The target is a bacterial nuclear transport factor 2 family protein.

Target sequence: MSKIEDDAACRDLAIRALRALDERDYDHVAASFDSDGIWERGGVELTGPAAVKGALEKRPPDLETRHITSNMTVDFTSNDLATVRYNLLAYAQTATQAYHLHAIFDATDQVLRDGECWRFSRRSVVASFATLG

Starting antibody Fv, with VH and VL each numbered sequentially: VH: DVQLQESGPSLVKPSQTLSLTCSVTGDSVTSRLWSWIRKFPGNRLEYMGFVDLSGDGYYNPSLKSRISITRDTSKNQYYLDLNSVTTEDTATYYCANHSLTYWGQGTLVTVSA VL: DIVLTQSPATLSVTPGNSVSLSCRASQSILKFLHWYQQKSHESPRLLIKYASTLVSGIPSRFSGSGSGTDFTLSINSVETEDFGMYFCQQGWDPLRTFGGGTKLEIK

Backbone model:
Amino acid sequence: MSKIEDDAACRDLAIRALRALDERDYDHVAASFDSDGIWERGGVELTGPAAVKGALEKRPPDLETRHITSNMTVDFTSNDLATVRYNLLAYAQTATQAYHLHAIFDATDQVLRDGECWRFSRRSVVASFATLG
Amino acid sequence: DVQLQESGPSLVKPSQTLSLTCSVTGDSVTSRLWSWIRKFPGNRLEYMGFVDLSGDGYYNPSLKSRISITRDTSKNQYYLDLNSVTTEDTATYYCANHSLTYWGQGTLVTVSA
Amino acid sequence: DIVLTQSPATLSVTPGNSVSLSCRASQSILKFLHWYQQKSHESPRLLIKYASTLVSGIPSRFSGSGSGTDFTLSINSVETEDFGMYFCQQGWDPLRTFGGGTKLEIK
């Protein structure tokens, strides 16, 4: 695989996992992780795909989200390891709250090669702005 | 390249505590989740538990409160303590990372009076 | 607890023939099923990860398939070095579990 193909695959992994999240395809989200993969958010670490899916199934049924990525870069530390960084604009709507920008995050995904595909070894988000501040 | 080596007694009397050490080289014990597994004489594997990135232990329910898995960051080691052993605890004990891709050589522990 | 049931318990084969080993999970684990080989006096060796991904350095005669609850390890044209124990292991829950094993032996 060329470096261009690997770069595209790492970006695609991050983007498709976020689309799956917005579509409530939590099996896809969980399957995007390594067995030991960690999703860190708000000071809580979810270890492994079962924990990821379980946490996502607790999302309110009326919550609608759109996660928009921008300023995405991919840095390879080896042929099998990369870091994907991007700004993540999280828009939300509920039955009682009109569509709004919920947060902007600095997102960092550590990804590893698994044969012909890539998986998250770690996903982390840090809020860039407070929407209420 | 991560390497794991088990050490400890090969013979333990019933009712005593079995204590094993895993020495980790090529990686920090704080950078991964680490496991203990055992193989019984009938070739059955049992996953015993792991220690997480914070140093908290998580255990197979079948071992109940008899098991403790801990680590020492200064020695780059992690440990198995299994209390109140019986002859049914006779097995080959392995240390491994949580994804079970790196394994120690295994150490046979016999529980006998 | 996620229970993995392997069958058959013992499989006798003449070298050169092909075999399939079964692993069934008590609940869906998606593709988080891994296969190990263990020969006498050795530590387990990972063969297949995520149901179907062949580990680097493992011969291509090994392959895996399945998703959800039903999984298969296939060995095309068994060689004498392949005899030993085979275990499936679930990577879905952080507390891992193993199947009961299949012994592959010479017929």

All structures and binding effects described here are computed, and none is measured.

## Mutant 1: VL positions 30 and 32

VL Leu30 changes to Lys and VL Phe32 to Pro. In the starting design, Leu30 rests against target Asp27, while Phe32 covers target Ala30, Ala31, Ser35 and Pro49.

The pair comes out far behind in the prediction, and the parent sequence stays. The model cannot place the antibody reliably. Proline removes a broad ring and constrains the loop, a plausible cause, though the lysine may share the blame.

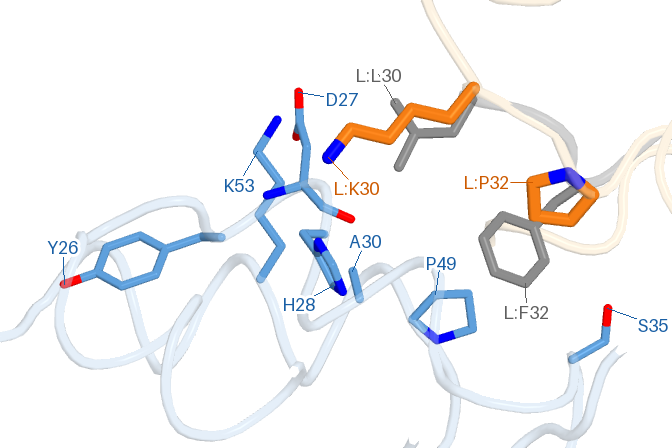
VL Leu30 to Lys and Phe32 to Pro, overlaid on the parent pose near target Asp27, Ala30 and Pro49, with old side chains gray, new ones orange and target residues blue. Each close-up shows one of several predicted models, with close polar atoms joined by dashes; the text follows the consensus of the predictions, so the two can differ.

## Mutant 2: VL position 50

VL Tyr50, in CDR-L2, becomes Lys. The tyrosine hydrogen-bonds to target Asp34 and the Ser35 backbone, and lies against Asp34, Asp114 and Arg119.

This mutation is predicted to diminish binding sharply and is dropped. No dependable pose emerges. Despite the nearby aspartates, a flexible positive chain apparently cannot replace a ring that both packs and hydrogen-bonds.

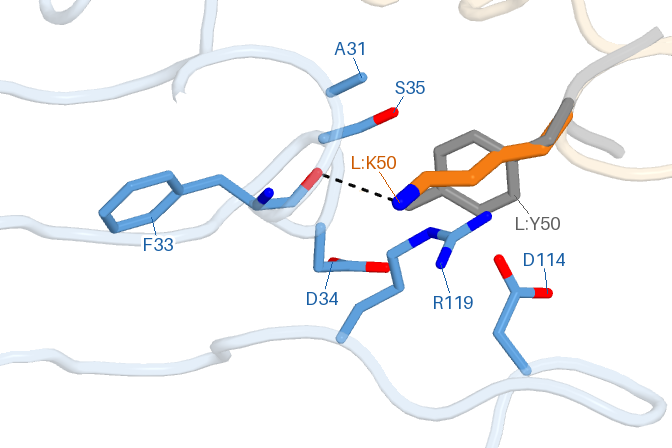
VL Tyr50 to Lys, with target Asp34, Ser35, Asp114 and Arg119.

## Mutant 3: VH position 99 and VL position 92

The mutations are VH Ser99 to Pro and VL Trp92 to Leu. The Ser99 backbone hydrogen-bonds to target Asp36. Trp92 contacts target Ala30, Pro49, Ala50 and Lys53, with a backbone-to-backbone hydrogen bond to Ala50.

By the model, this mutant is much less likely to bind, so the parent stands. Its placement is uncertain. Proline has no backbone NH to donate and leucine offers less surface than tryptophan, so either could be responsible.

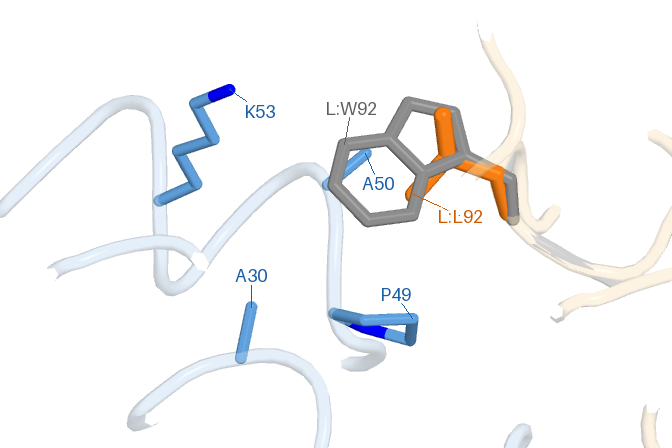
VL Trp92 to Leu, overlaid on the parent pose beside target Ala30, Pro49, Ala50 and Lys53.

## Mutant 4: VL positions 31 and 92

VL Lys31, which has no lasting target contact, becomes Leu. VL Trp92, on the target's Pro49 and Ala50 patch, becomes Tyr.

The combination comes out ahead in the prediction and becomes the parent sequence. Leu31 reaches target Ala31 and Arg119. Tyr92 keeps Pro49, Ala50 and the backbone bond, but loses Ala30 and Lys53. Added nonpolar packing and removal of a positive charge near Arg119 may explain the gain, though neither mutation is tested alone.

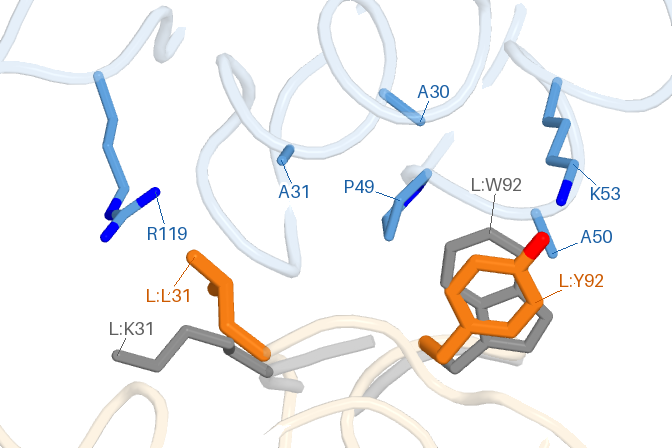
VL Lys31 to Leu and Trp92 to Tyr, with target Ala31, Pro49, Ala50 and Arg119.

## Mutant 5: VL positions 30 and 92

VL Leu30, next to target Asp27, changes to Asp. VL Tyr92, lying on target Pro49 and Ala50, changes to Asn.

The result is far inferior by the score and is discarded. The complex has no well-defined arrangement. Asp30 may repel target Asp27, and the small, polar asparagine probably covers the nonpolar patch poorly.

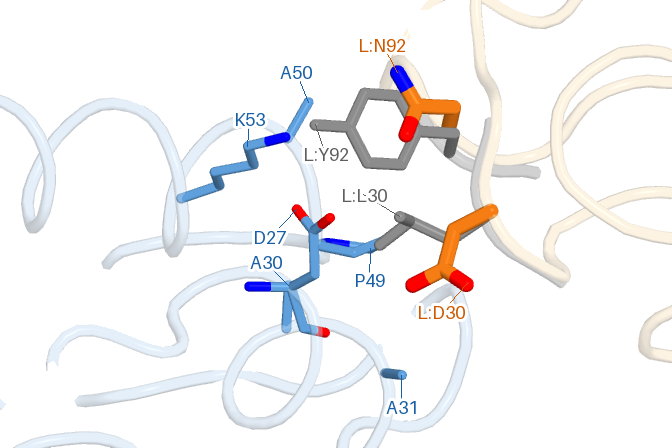
VL Leu30 to Asp and Tyr92 to Asn, overlaid on the parent pose near target Asp27, Pro49 and Ala50.

## Mutant 6: VH position 99 and VL position 30

VH Ser99 becomes Arg and VL Leu30 becomes Met. They originally meet target Asp36 and Asp27, respectively, the serine through its backbone.

Predicted binding falls steeply, and neither mutation is kept. There is no trustworthy pose to inspect. Arginine may crowd CDR-H3, or methionine may fit less snugly than branched leucine.

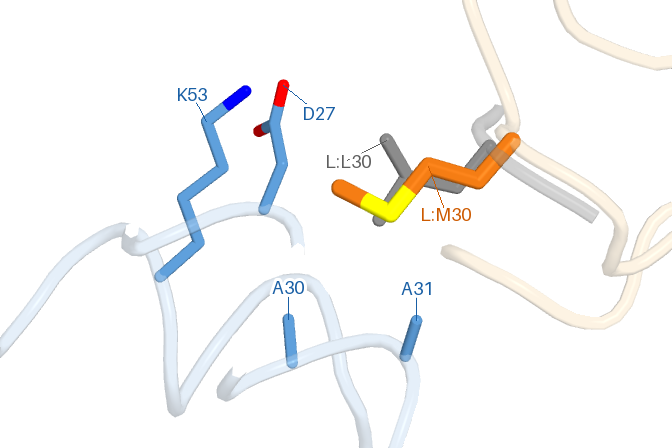
VL Leu30 to Met, with target Asp27, Ala30 and Ala31.

## Mutant 7: VL position 92

VL Tyr92 changes to Leu, replacing the ring that contacts target Pro49 and Ala50.

The mutant lands far behind in the prediction, leaving the parent unchanged. Docking is unresolved. Since tryptophan and tyrosine both sit here, hydrophobicity alone seems insufficient, and a flat aromatic face against the proline probably matters.

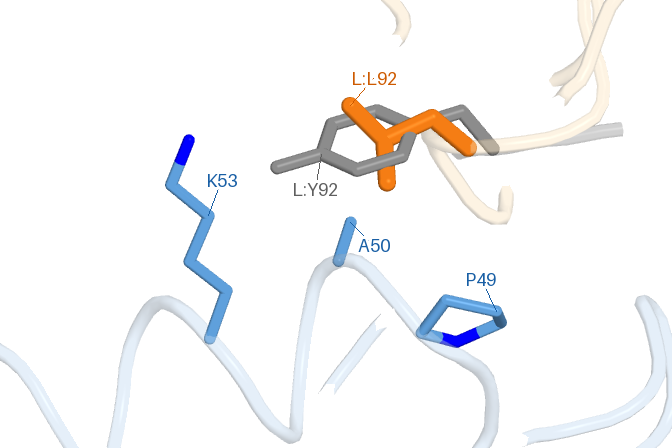
VL Tyr92 to Leu, with target Pro49, Ala50 and Lys53.

## Mutant 8: VL position 30

VL Leu30 becomes Ser. The leucine's only steady partner is target Asp27.

The model rates binding as much less likely, and Leu30 stays. No reliable complex forms in the prediction. One lost contact hardly explains so large an effect, so leucine may also support the shape of CDR-L1.

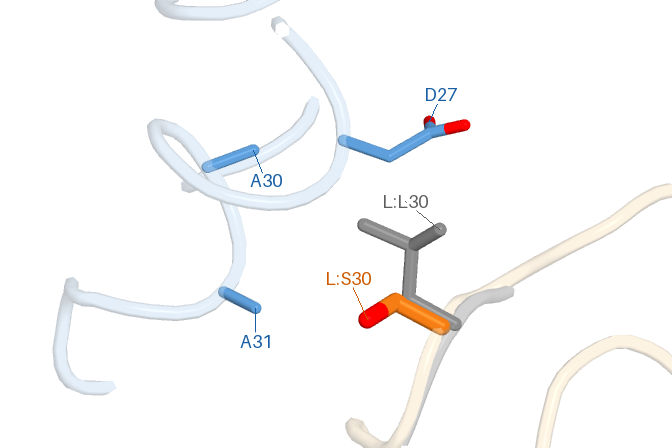
VL Leu30 to Ser, with target Asp27, Ala30 and Ala31.

## Mutant 9: VH position 33 and VL position 92

VH Leu33, which makes no persistent target contact, changes to Ile. VL Tyr92, over target Pro49 and Ala50, changes to Lys.

By the score, this pair is greatly inferior and is set aside. Its binding mode is undetermined. Losing the ring is the likelier cause, given mutant 7, and lysine also brings positive charge near target Lys53.

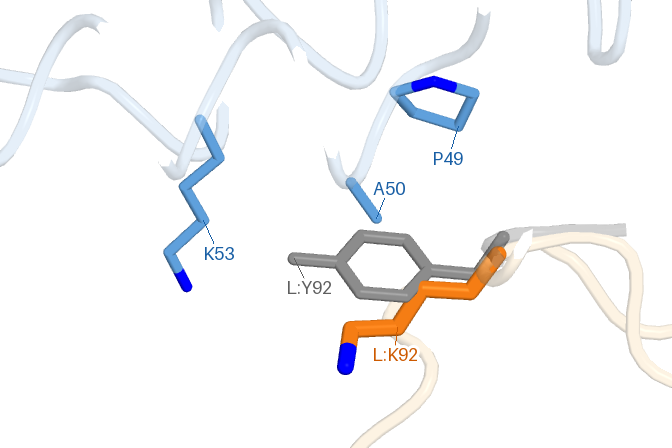
VL Tyr92 to Lys, overlaid on the parent pose beside target Pro49, Ala50 and Lys53.

## Mutant 10: VH positions 33 and 58

VH Leu33 becomes Arg and VH Tyr58 becomes Phe. Neither original residue touches the target consistently.

Together they are predicted to boost binding, and both enter the parent sequence. Arg33 hydrogen-bonds to the target Asp36 backbone and leans on Ile38, while Phe58 makes no steady contact. Arginine's reach and charge plausibly suit this acidic loop, but an indirect contribution from Phe58 cannot be excluded.

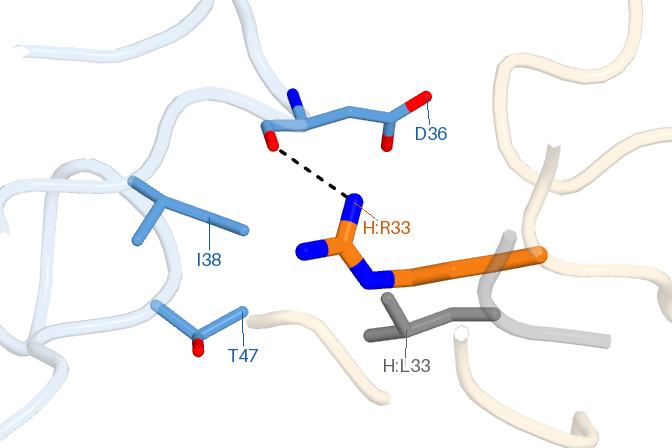
VH Leu33 to Arg, with target Asp36, Ile38 and Thr47.

## Mutant 11: VL position 91

VL Gly91, in CDR-L3, changes to Ser. The glycine backbone hydrogen-bonds to target Ser35.

This mutant is superior by the score and takes over as parent. Ser91 now bonds to Ser35 through its side chain, while VL His34 loses its own bond to that residue. The hydroxyl may be a better-placed partner, or serine may steady the loop.

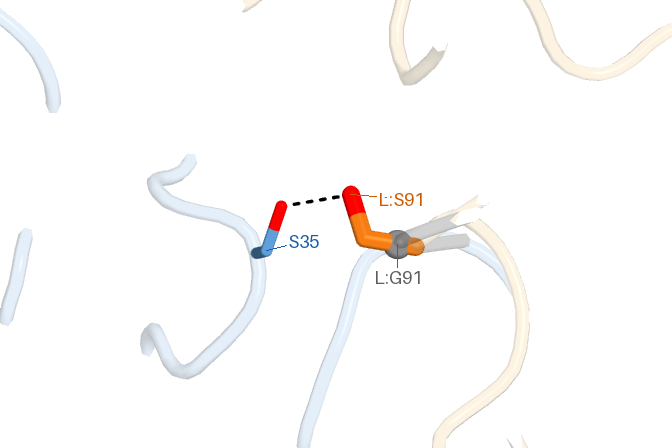
VL Gly91 to Ser, with target Ser35.

## Mutant 12: VL position 32

VL Phe32 becomes Tyr, adding a hydroxyl to the ring that contacts target Ala30, Ala31, Ser35 and Pro49.

Binding is less likely by the model, so Phe32 remains. Tyr32 hydrogen-bonds to the backbone of target Ala30 and Phe33 and still contacts Ala31, Ser35 and Pro49. The new bonds may not repay the cost of stripping water from a hydroxyl in this snug site.

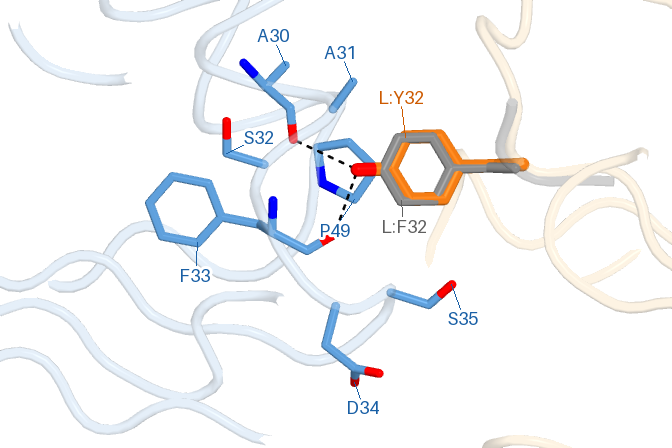
VL Phe32 to Tyr, with target Ala30, Ala31, Phe33, Ser35 and Pro49.

## Mutant 13: VL positions 92 and 96

VL Tyr92 changes to Lys and VL Arg96 to Glu. The tyrosine covers target Pro49 and Ala50, and the arginine forms a salt bridge with target Asp36.

The pair is predicted to diminish binding severely and is not retained. The model settles on no credible pose. Glu96 probably repels Asp36, but losing the ring at 92 could suffice alone.

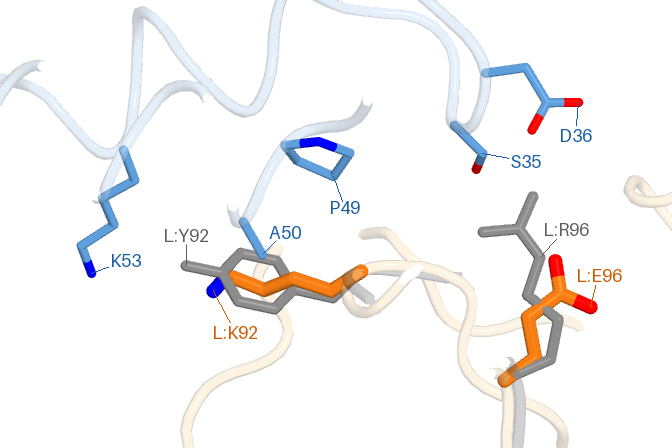
VL Tyr92 to Lys and Arg96 to Glu, overlaid on the parent pose near target Asp36, Pro49 and Ala50.

## Mutant 14: VH positions 33 and 98

VH Arg33 becomes Lys and VH His98 becomes Phe. In the current parent, Arg33 only grazes target Asp36, Ile38 and Thr47, while His98 both touches and hydrogen-bonds to Asp36.

The mutant comes out behind in the prediction, and the parent holds. Lys33 merely brushes Thr47, and Phe98 touches Asp36 without bonding. Losing a polar partner for that carboxylate is a likely cost, although the lysine may contribute.

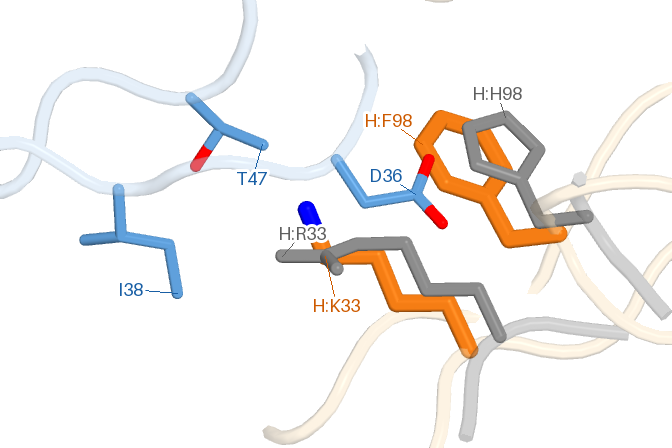
VH Arg33 to Lys and His98 to Phe, with target Asp36, Ile38 and Thr47.

## What the predictions favor

The best design is mutant 11, which comes out far ahead of the start and has a confidently modelled interface. It carries VH Leu33 to Arg and Tyr58 to Phe, plus VL Lys31 to Leu, Gly91 to Ser and Trp92 to Tyr.

Final sequence: VH: DVQLQESGPSLVKPSQTLSLTCSVTGDSVTSRRWSWIRKFPGNRLEYMGFVDLSGDGFYNPSLKSRISITRDTSKNQYYLDLNSVTTEDTATYYCANHSLTYWGQGTLVTVSA VL: DIVLTQSPATLSVTPGNSVSLSCRASQSILLFLHWYQQKSHESPRLLIKYASTLVSGIPSRFSGSGSGTDFTLSINSVETEDFGMYFCQQSYDPLRTFGGGTKLEIK

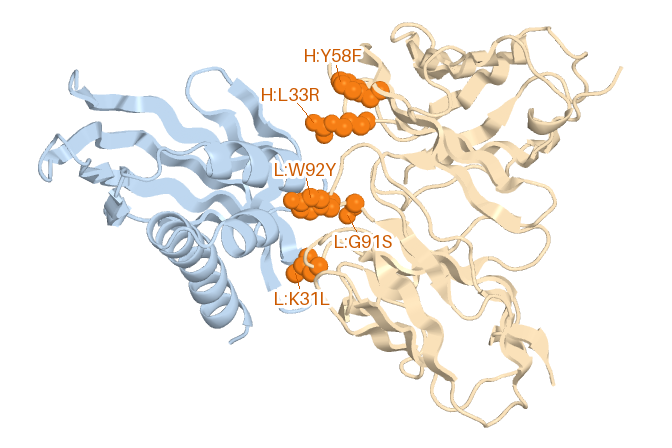
The whole final complex, with the target pale blue, the antibody pale orange and side chains that differ from the start as orange spheres.

The predictions favor polar partners for the target's Asp34 to Asp36 loop. VL Tyr50 bonds to Asp34 and Ser35, VL Ser91 to Ser35, and VH His98 and VL Arg96 engage Asp36. Nearby, VL Lys49 forms a salt bridge with target Asp114. VH Arg33 and Phe58 are favored as a pair, though neither holds a steady contact in the final model.

On the target's helices, the model prefers nonpolar packing: VL Leu30 at Asp27, VL Leu31 at Ala31, VL Phe32 across Ala30, Ala31 and Pro49, and an aromatic ring at VL 92 over Pro49 and Ala50.

The clearest things to avoid are lysine at VL 50, serine at VL 30, a hydroxyl on the VL 32 ring and loss of the ring at VL 92. Prolines in the contact loops, replacements for VH Ser99 and negative charge facing the target's aspartates also look unfavorable, though they appear only alongside other mutations.